# Edits to a nanobody against the archaeal protein GX369_00725

A glutamate stands out at one site on the target, the archaeal UPF0235 protein GX369_00725: it is a charged strand residue set between a valine and an isoleucine, with a helix and several loops nearby.

Target sequence: MALSTVLRTVQGGTEIDIMVTPNAKEPSIGEVDEWRHRLAIKVRAVPSEGRANREVCKLLQDILGQKVEILRGALDRHKTIMVPLEEDEVREKLEEALAQRR

Starting nanobody (VHH): DVQLVESGGGLVQPGGSLRLSCAASGRIDFLYMTGWFRQAPGKEREFIGAIGWIFGITYYALSEYGRFTISRDNSKNTLYLQMNSLRPEDTAVYYCAASDTYAVDKPEAYDYWGQGTLVTVSS

Folding the sequences together gives this model.
Amino acid sequence: MALSTVLRTVQGGTEIDIMVTPNAKEPSIGEVDEWRHRLAIKVRAVPSEGRANREVCKLLQDILGQKVEILRGALDRHKTIMVPLEEDEVREKLEEALAQRR
Amino acid sequence: DVQLVESGGGLVQPGGSLRLSCAASGRIDFLYMTGWFRQAPGKEREFIGAIGWIFGITYYALSEYGRFTISRDNSKNTLYLQMNSLRPEDTAVYYCAASDTYAVDKPEAYDYWGQGTLVTVSS
């Protein structure tokens, strides 16, 4: 339900709207912010540098099984991610990852 | 591993145009980002722009806004840099670079580099 607000089917794949929080102990996916319509993602690095983006892309690749690209917001904590998967598959994999966290 | 070979450099008059090519070969299936940098004599290596290997999303340095276009031909595994309205200050050695991880404007994030091609803009 909540993930439908952060996912968008587009030609060639799915967009994922995320919000990046820096200075975490470990990279992780958090819950959907239903007011902002963004999936929370925590990273160790500060969000304005390529290191944060590398952590985001690696985390999502590990979850989704596909490399992702940052479509918008490369220098912003609010980012849109592009992945070459259908929306239902993206939702299923993100739900699995959310269910496995503590 | 990955080999990158730039071509297309040369002497061009101010106001002219030039298209640089970068042929990629080897284990290119692992590439994530590719990009163009340049280095003028006595200056630090400068980011021009980058393109994602999967979706072709482009990123440009703000200082080169509007004059340069990056593109890629997947069938030839070739990266291009189209340079228009060239000025004497565009004189530099131009390098293409590639990475198997996320990389945009930081040269240290790119693991593979070509040897460079010289562009001289002079009357």

Nothing was measured at the bench; all structures and effects on binding were computed. Residues are numbered sequentially along each chain, not by an antibody scheme. Each trial was made on, and compared with, the best design so far, called the template. The starting design had no reliable placement on the target.

## Trial 1: W53L+Y102F

W53L+Y102F was predicted to be highly beneficial and became the template. The nanobody now adopted a defined pose, with Leu53 in CDR2 forming a backbone hydrogen bond to target Glu69, and Phe102 in CDR3 resting against target Asn53, Cys57 and Ile70. A ring without a hydroxyl may suit this spot between helix and strand, and leucine may fit more easily than tryptophan, but neither edit was tested alone.

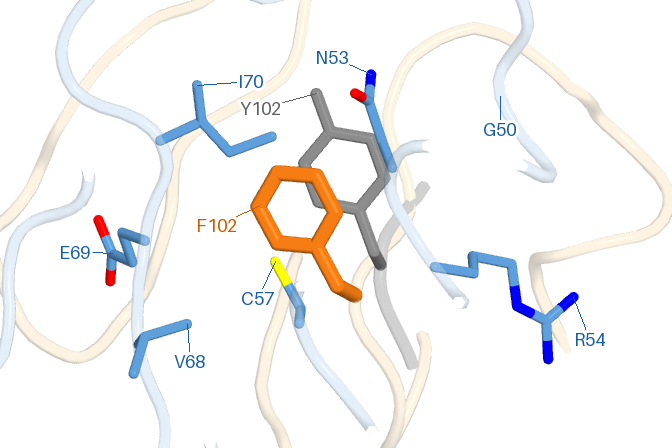
Y102F near target Asn53, Cys57 and Ile70, with the old side chain gray, the new one orange and target residues blue. Dashes in these pictures mark polar contacts in a single prediction; some don't hold up in repeat predictions, and the text doesn't count them.

## Trial 2: F30Q+I57M

F30Q+I57M scored far below the template and was discarded. Binder Phe30 in CDR1 had made a backbone hydrogen bond to target Lys67, while Ile57 in CDR2 had made one to target Glu69 and leaned on Leu71. The variant could not be placed reliably, and either edit could have been responsible.

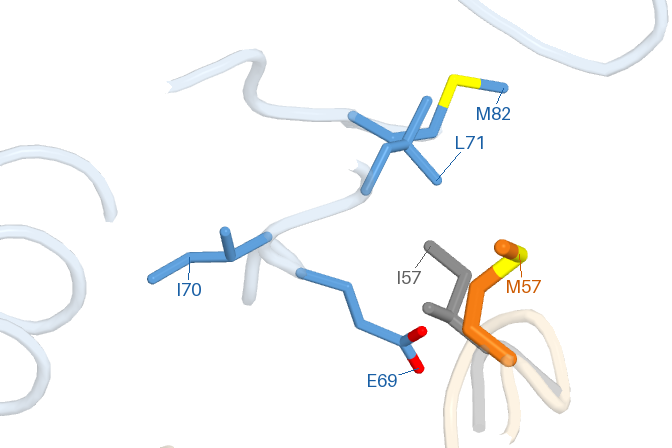
I57M beside target Glu69, Ile70, Leu71 and Met82.

## Trial 3: I57T

The I57T variant was expected to be a much weaker binder, so Ile57 stayed. This edit alone left the pose uncertain. Threonine keeps the branched shape of isoleucine but is smaller and polar, which probably made it a poor partner for target Leu71.

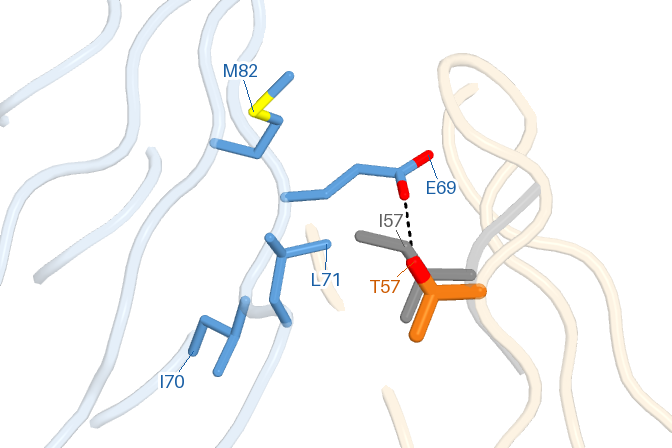
I57T and the target strand from Glu69 to Leu71.

## Trial 4: Y32R+F55A

Y32R+F55A was predicted to be strongly deleterious and was dropped. In the template, CDR1 Tyr32 lay against target Lys67 and Val68 and hydrogen-bonded to the Val68 backbone. CDR2 Phe55 covered target Glu69, Met82, Val83 and Pro84, with a backbone bond to Glu69. No dependable pose remained, plausibly because two aromatic surfaces were removed and a positive charge was brought near Lys67.

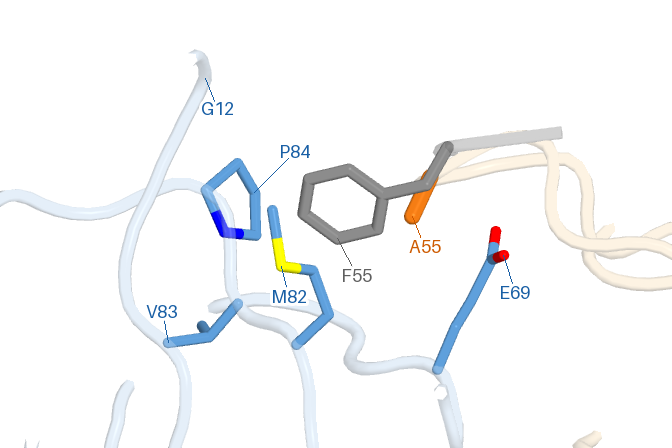
F55A laid onto the template's pose, with target Glu69, Met82, Val83 and Pro84.

## Trial 5: F30S+T101V

F30S+T101V scored above the template and replaced it. Binder Ser30 kept the hydrogen bond to target Lys67, which used the binder's main chain and needed no aromatic ring. In CDR3, Val101 only grazed target Arg54, as threonine had. These unchanged contacts did not explain the gain.

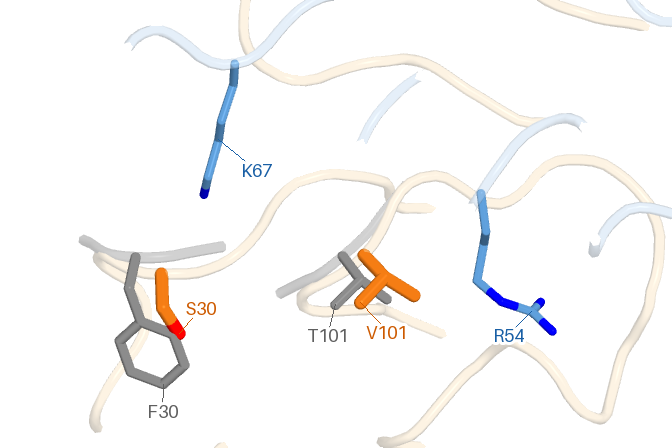
F30S+T101V with target Arg54 and Lys67.

## Trial 6: I57T

Repeated on the new template, I57T was again predicted to be strongly deleterious and was not kept. Binder Ile57 had been in contact with target Leu71, and with threonine the complex once more lacked a settled arrangement. The same result in two backgrounds suggested a need for a sizeable nonpolar side chain here.

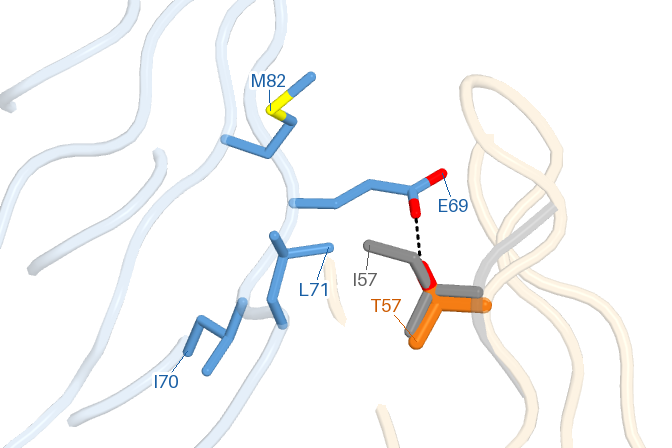
I57T with target Glu69, Ile70, Leu71 and Met82.

## Trial 7: K106E

With K106E, the nanobody was expected to be a stronger binder, and the edit was carried forward. Lys106 in CDR3 had only brushed target Gly50. Glu106 settled against that glycine and formed a salt bridge with target Arg54. The target helix carries both Arg51 and Arg54, so reversing the charge probably exchanged repulsion for attraction.

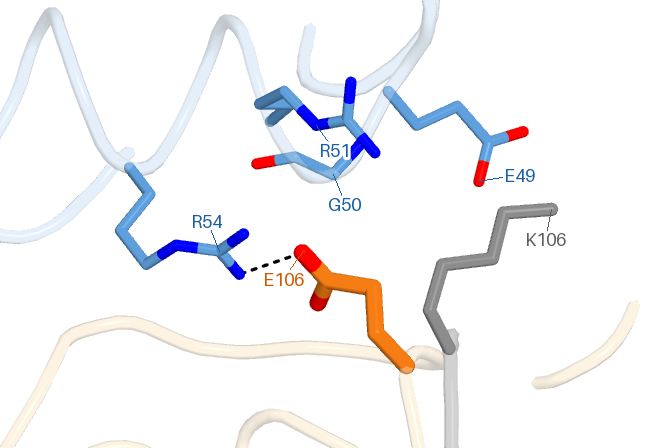
K106E near target Glu49, Gly50, Arg51 and Arg54.

## Trial 8: Y59K+E106T

Y59K+E106T scored far below the template, which was retained. Tyr59 in CDR2 had hydrogen-bonded to the backbone of target Ile70 and touched Ala74, while binder Glu106 had paired with target Arg54. The variant had no convincing placement. Threonine cannot form a salt bridge and lysine is a poor mimic of a phenol ring, so both edits may have contributed.

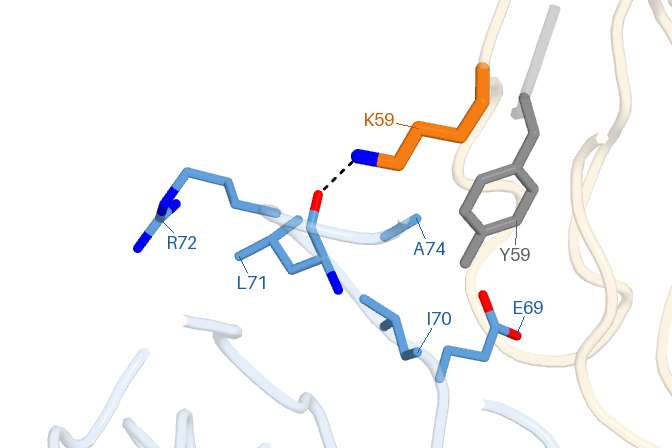
Y59K beside target Ile70, Leu71, Arg72 and Ala74.

## Trial 9: F55K

F55K was predicted to be highly deleterious and was rejected. Binder Lys55 preserved the backbone bond to target Glu69, still touched Glu69 and Met82, and added a hydrogen bond to the backbone of target Gly12. However, it lost contact with Val83 and Pro84. The new polar bond apparently could not make up for uncovering part of this hydrophobic patch.

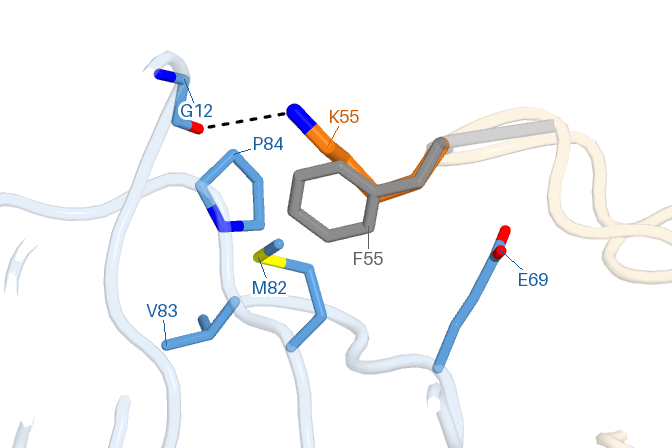
F55K among target Gly12, Glu69, Met82, Val83 and Pro84.

## Trial 10: G52H

G52H was expected to give a far weaker binder, and glycine was kept. Gly52 in CDR2 had made only marginal contact with target Glu69, yet histidine left the nanobody without a reliable pose. There may be no room for a large side chain here, or the loop may depend on the backbone freedom of glycine.

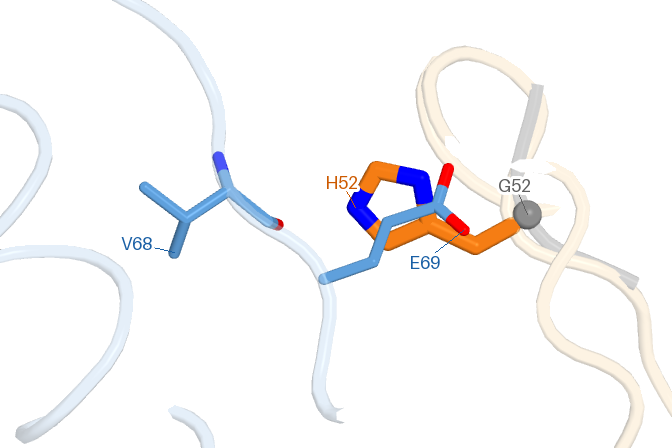
G52H laid onto the template's pose, next to target Val68 and Glu69.

## Trial 11: Y32T

Y32T scored far below the template and was set aside. Binder Thr32 still touched target Lys67 but lost both the packing and the hydrogen bond with Val68. Elsewhere, binder Asp29 gained a backbone bond to Lys67, and binder Val101 reached target Cys57 and Lys58. Meanwhile, the bond from binder Ile57 to target Glu69 disappeared, as did the salt bridge from Glu106 to target Arg54. Changes across all three loops suggested that Tyr32 helped set the orientation of the whole nanobody.

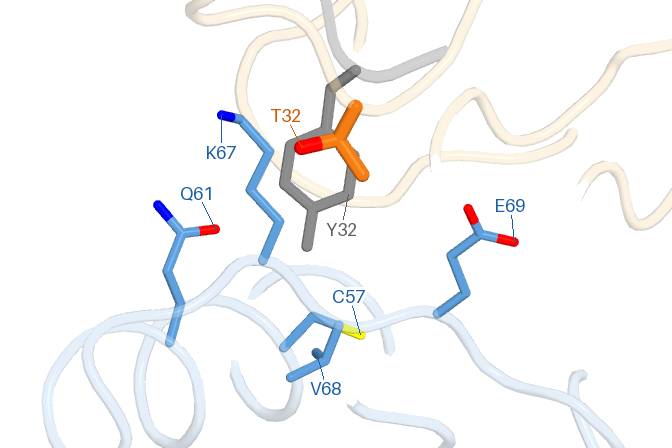
Y32T with target Cys57, Gln61, Lys67 and Val68.

## Trial 12: Y32R+G52L

Y32R+G52L was predicted to be severely deleterious, leaving the template unchanged. The edits removed the tyrosine that lay on target Lys67 and Val68 and added bulk near target Glu69, and no trustworthy pose emerged. Their effects could not be separated, although each position had already been sensitive to a single edit.

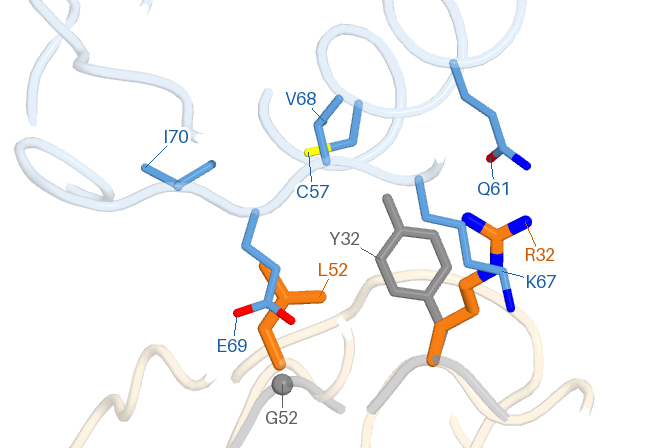
Y32R+G52L laid onto the template's pose, with target Lys67, Val68 and Glu69.

## Trial 13: L53I+E106A

The L53I+E106A variant was expected to be a much weaker binder and was not adopted. Binder Ile53 maintained the backbone bond to target Glu69, whereas Ala106 made no lasting contact, giving up target Gly50 and Arg54. Loss of the salt bridge was the more visible explanation, but a cost from the branching of isoleucine could not be excluded.

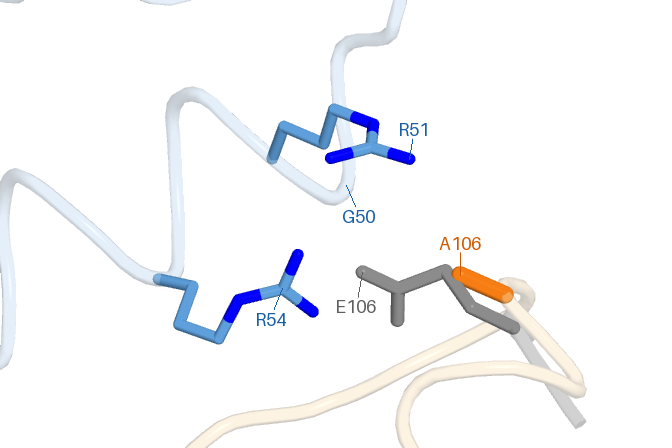
E106A near target Gly50, Arg51 and Arg54.

## Trial 14: V104Y

V104Y was predicted to be beneficial and entered the template. Val104 in CDR3 had made no persistent contact, but Tyr104 reached Gly50 on the target helix and Ala74 and Leu75 in a target loop. Binder Phe102 also gained contact with target Glu69, and binder Glu106 with target Arg51. The larger ring probably filled unused space and helped seat the rest of CDR3.

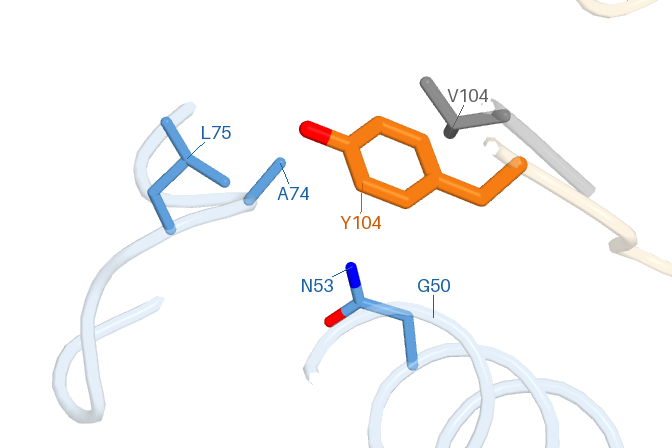
V104Y among target Gly50, Asn53, Ala74 and Leu75.

## Trial 15: S30F

The reversion S30F was predicted to be about neutral, and Ser30 remained. Both residues made the same backbone bond to target Lys67, so the side chain seemed to matter little. This hinted that T101V had supplied the gain in trial 5, although the template had changed since then.

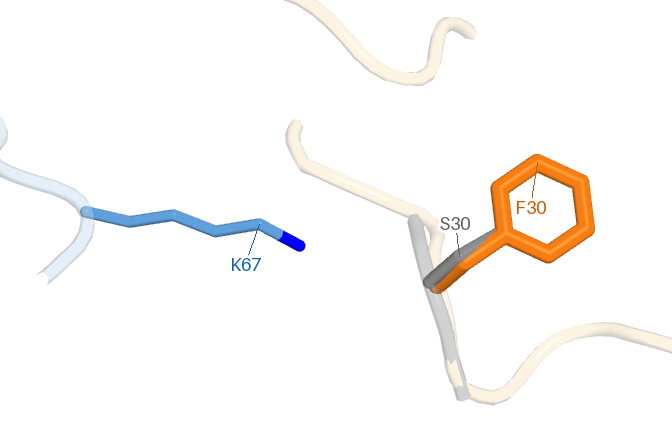
S30F beside target Lys67.

## Trial 16: Y32S+Y104A

Y32S+Y104A scored far below the template and was discarded. Binder Ser32 hydrogen-bonded to target Lys67 but lacked the tyrosine's packing and its bond to Val68, while Ala104 no longer reached target Gly50, Ala74 or Leu75. Target Glu69 also lost its bond to binder Ile57 and its contact with Phe102. Removing both rings appeared to loosen the interface beyond the edited positions.

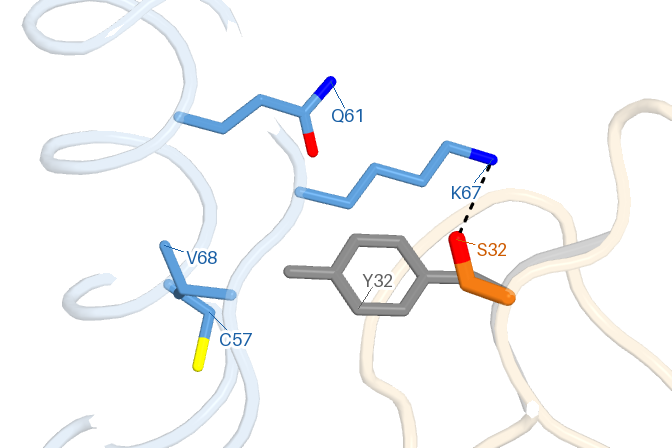
Y32S with target Cys57, Gln61, Lys67 and Val68.

## The final design

The best design came from trial 14 and carried F30S+W53L+T101V+Y102F+V104Y+K106E. It was expected to be a far stronger binder than the starting nanobody, and its interface was modelled with confidence.

Final sequence: DVQLVESGGGLVQPGGSLRLSCAASGRIDSLYMTGWFRQAPGKEREFIGAIGLIFGITYYALSEYGRFTISRDNSKNTLYLQMNSLRPEDTAVYYCAASDVFAYDEPEAYDYWGQGTLVTVSS

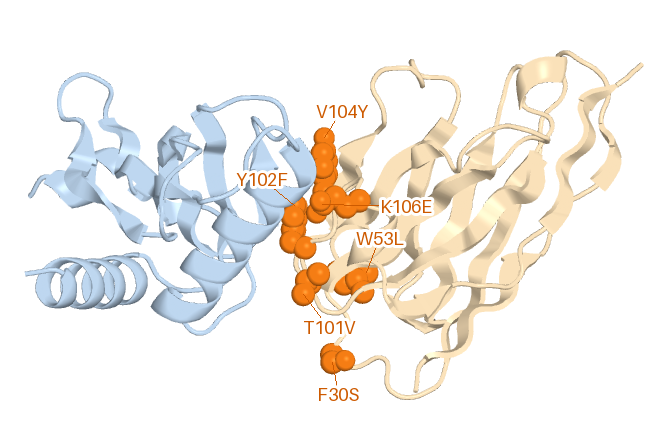
The final complex, with the target pale blue, the binder pale orange and side chains that differ from the start as orange spheres.

## What the predictions favored

The predictions favored a binder that gripped target Lys67 through Ile70 with hydrogen bonds. The main chain of binder residues 30 and 31 engaged Lys67, and that of residues 53, 54, 55 and 57 engaged Glu69. Binder Tyr32 and Tyr59 bonded to the target backbone at Val68 and Ile70, respectively.

Around these bonds, aromatic and nonpolar side chains were preferred: Tyr32 on target Lys67 and Val68, Phe55 over target Met82 to Pro84, and Ile57 on target Leu71. In CDR3, the favored arrangement had a large ring at 104 spanning helix and loop, and an acid at 106 facing target Arg54. Leu53, Val101 and Phe102 belonged to beneficial pairs of edits, but none was tested alone.

Position 30 accepted either serine or phenylalanine. The predictions argued against shrinking Tyr32, adding bulk at Gly52, placing polar or charged residues at 55 or 57, and giving up the negative charge at 106, and a new hydrogen bond did not rescue any variant that had lost its aromatic packing.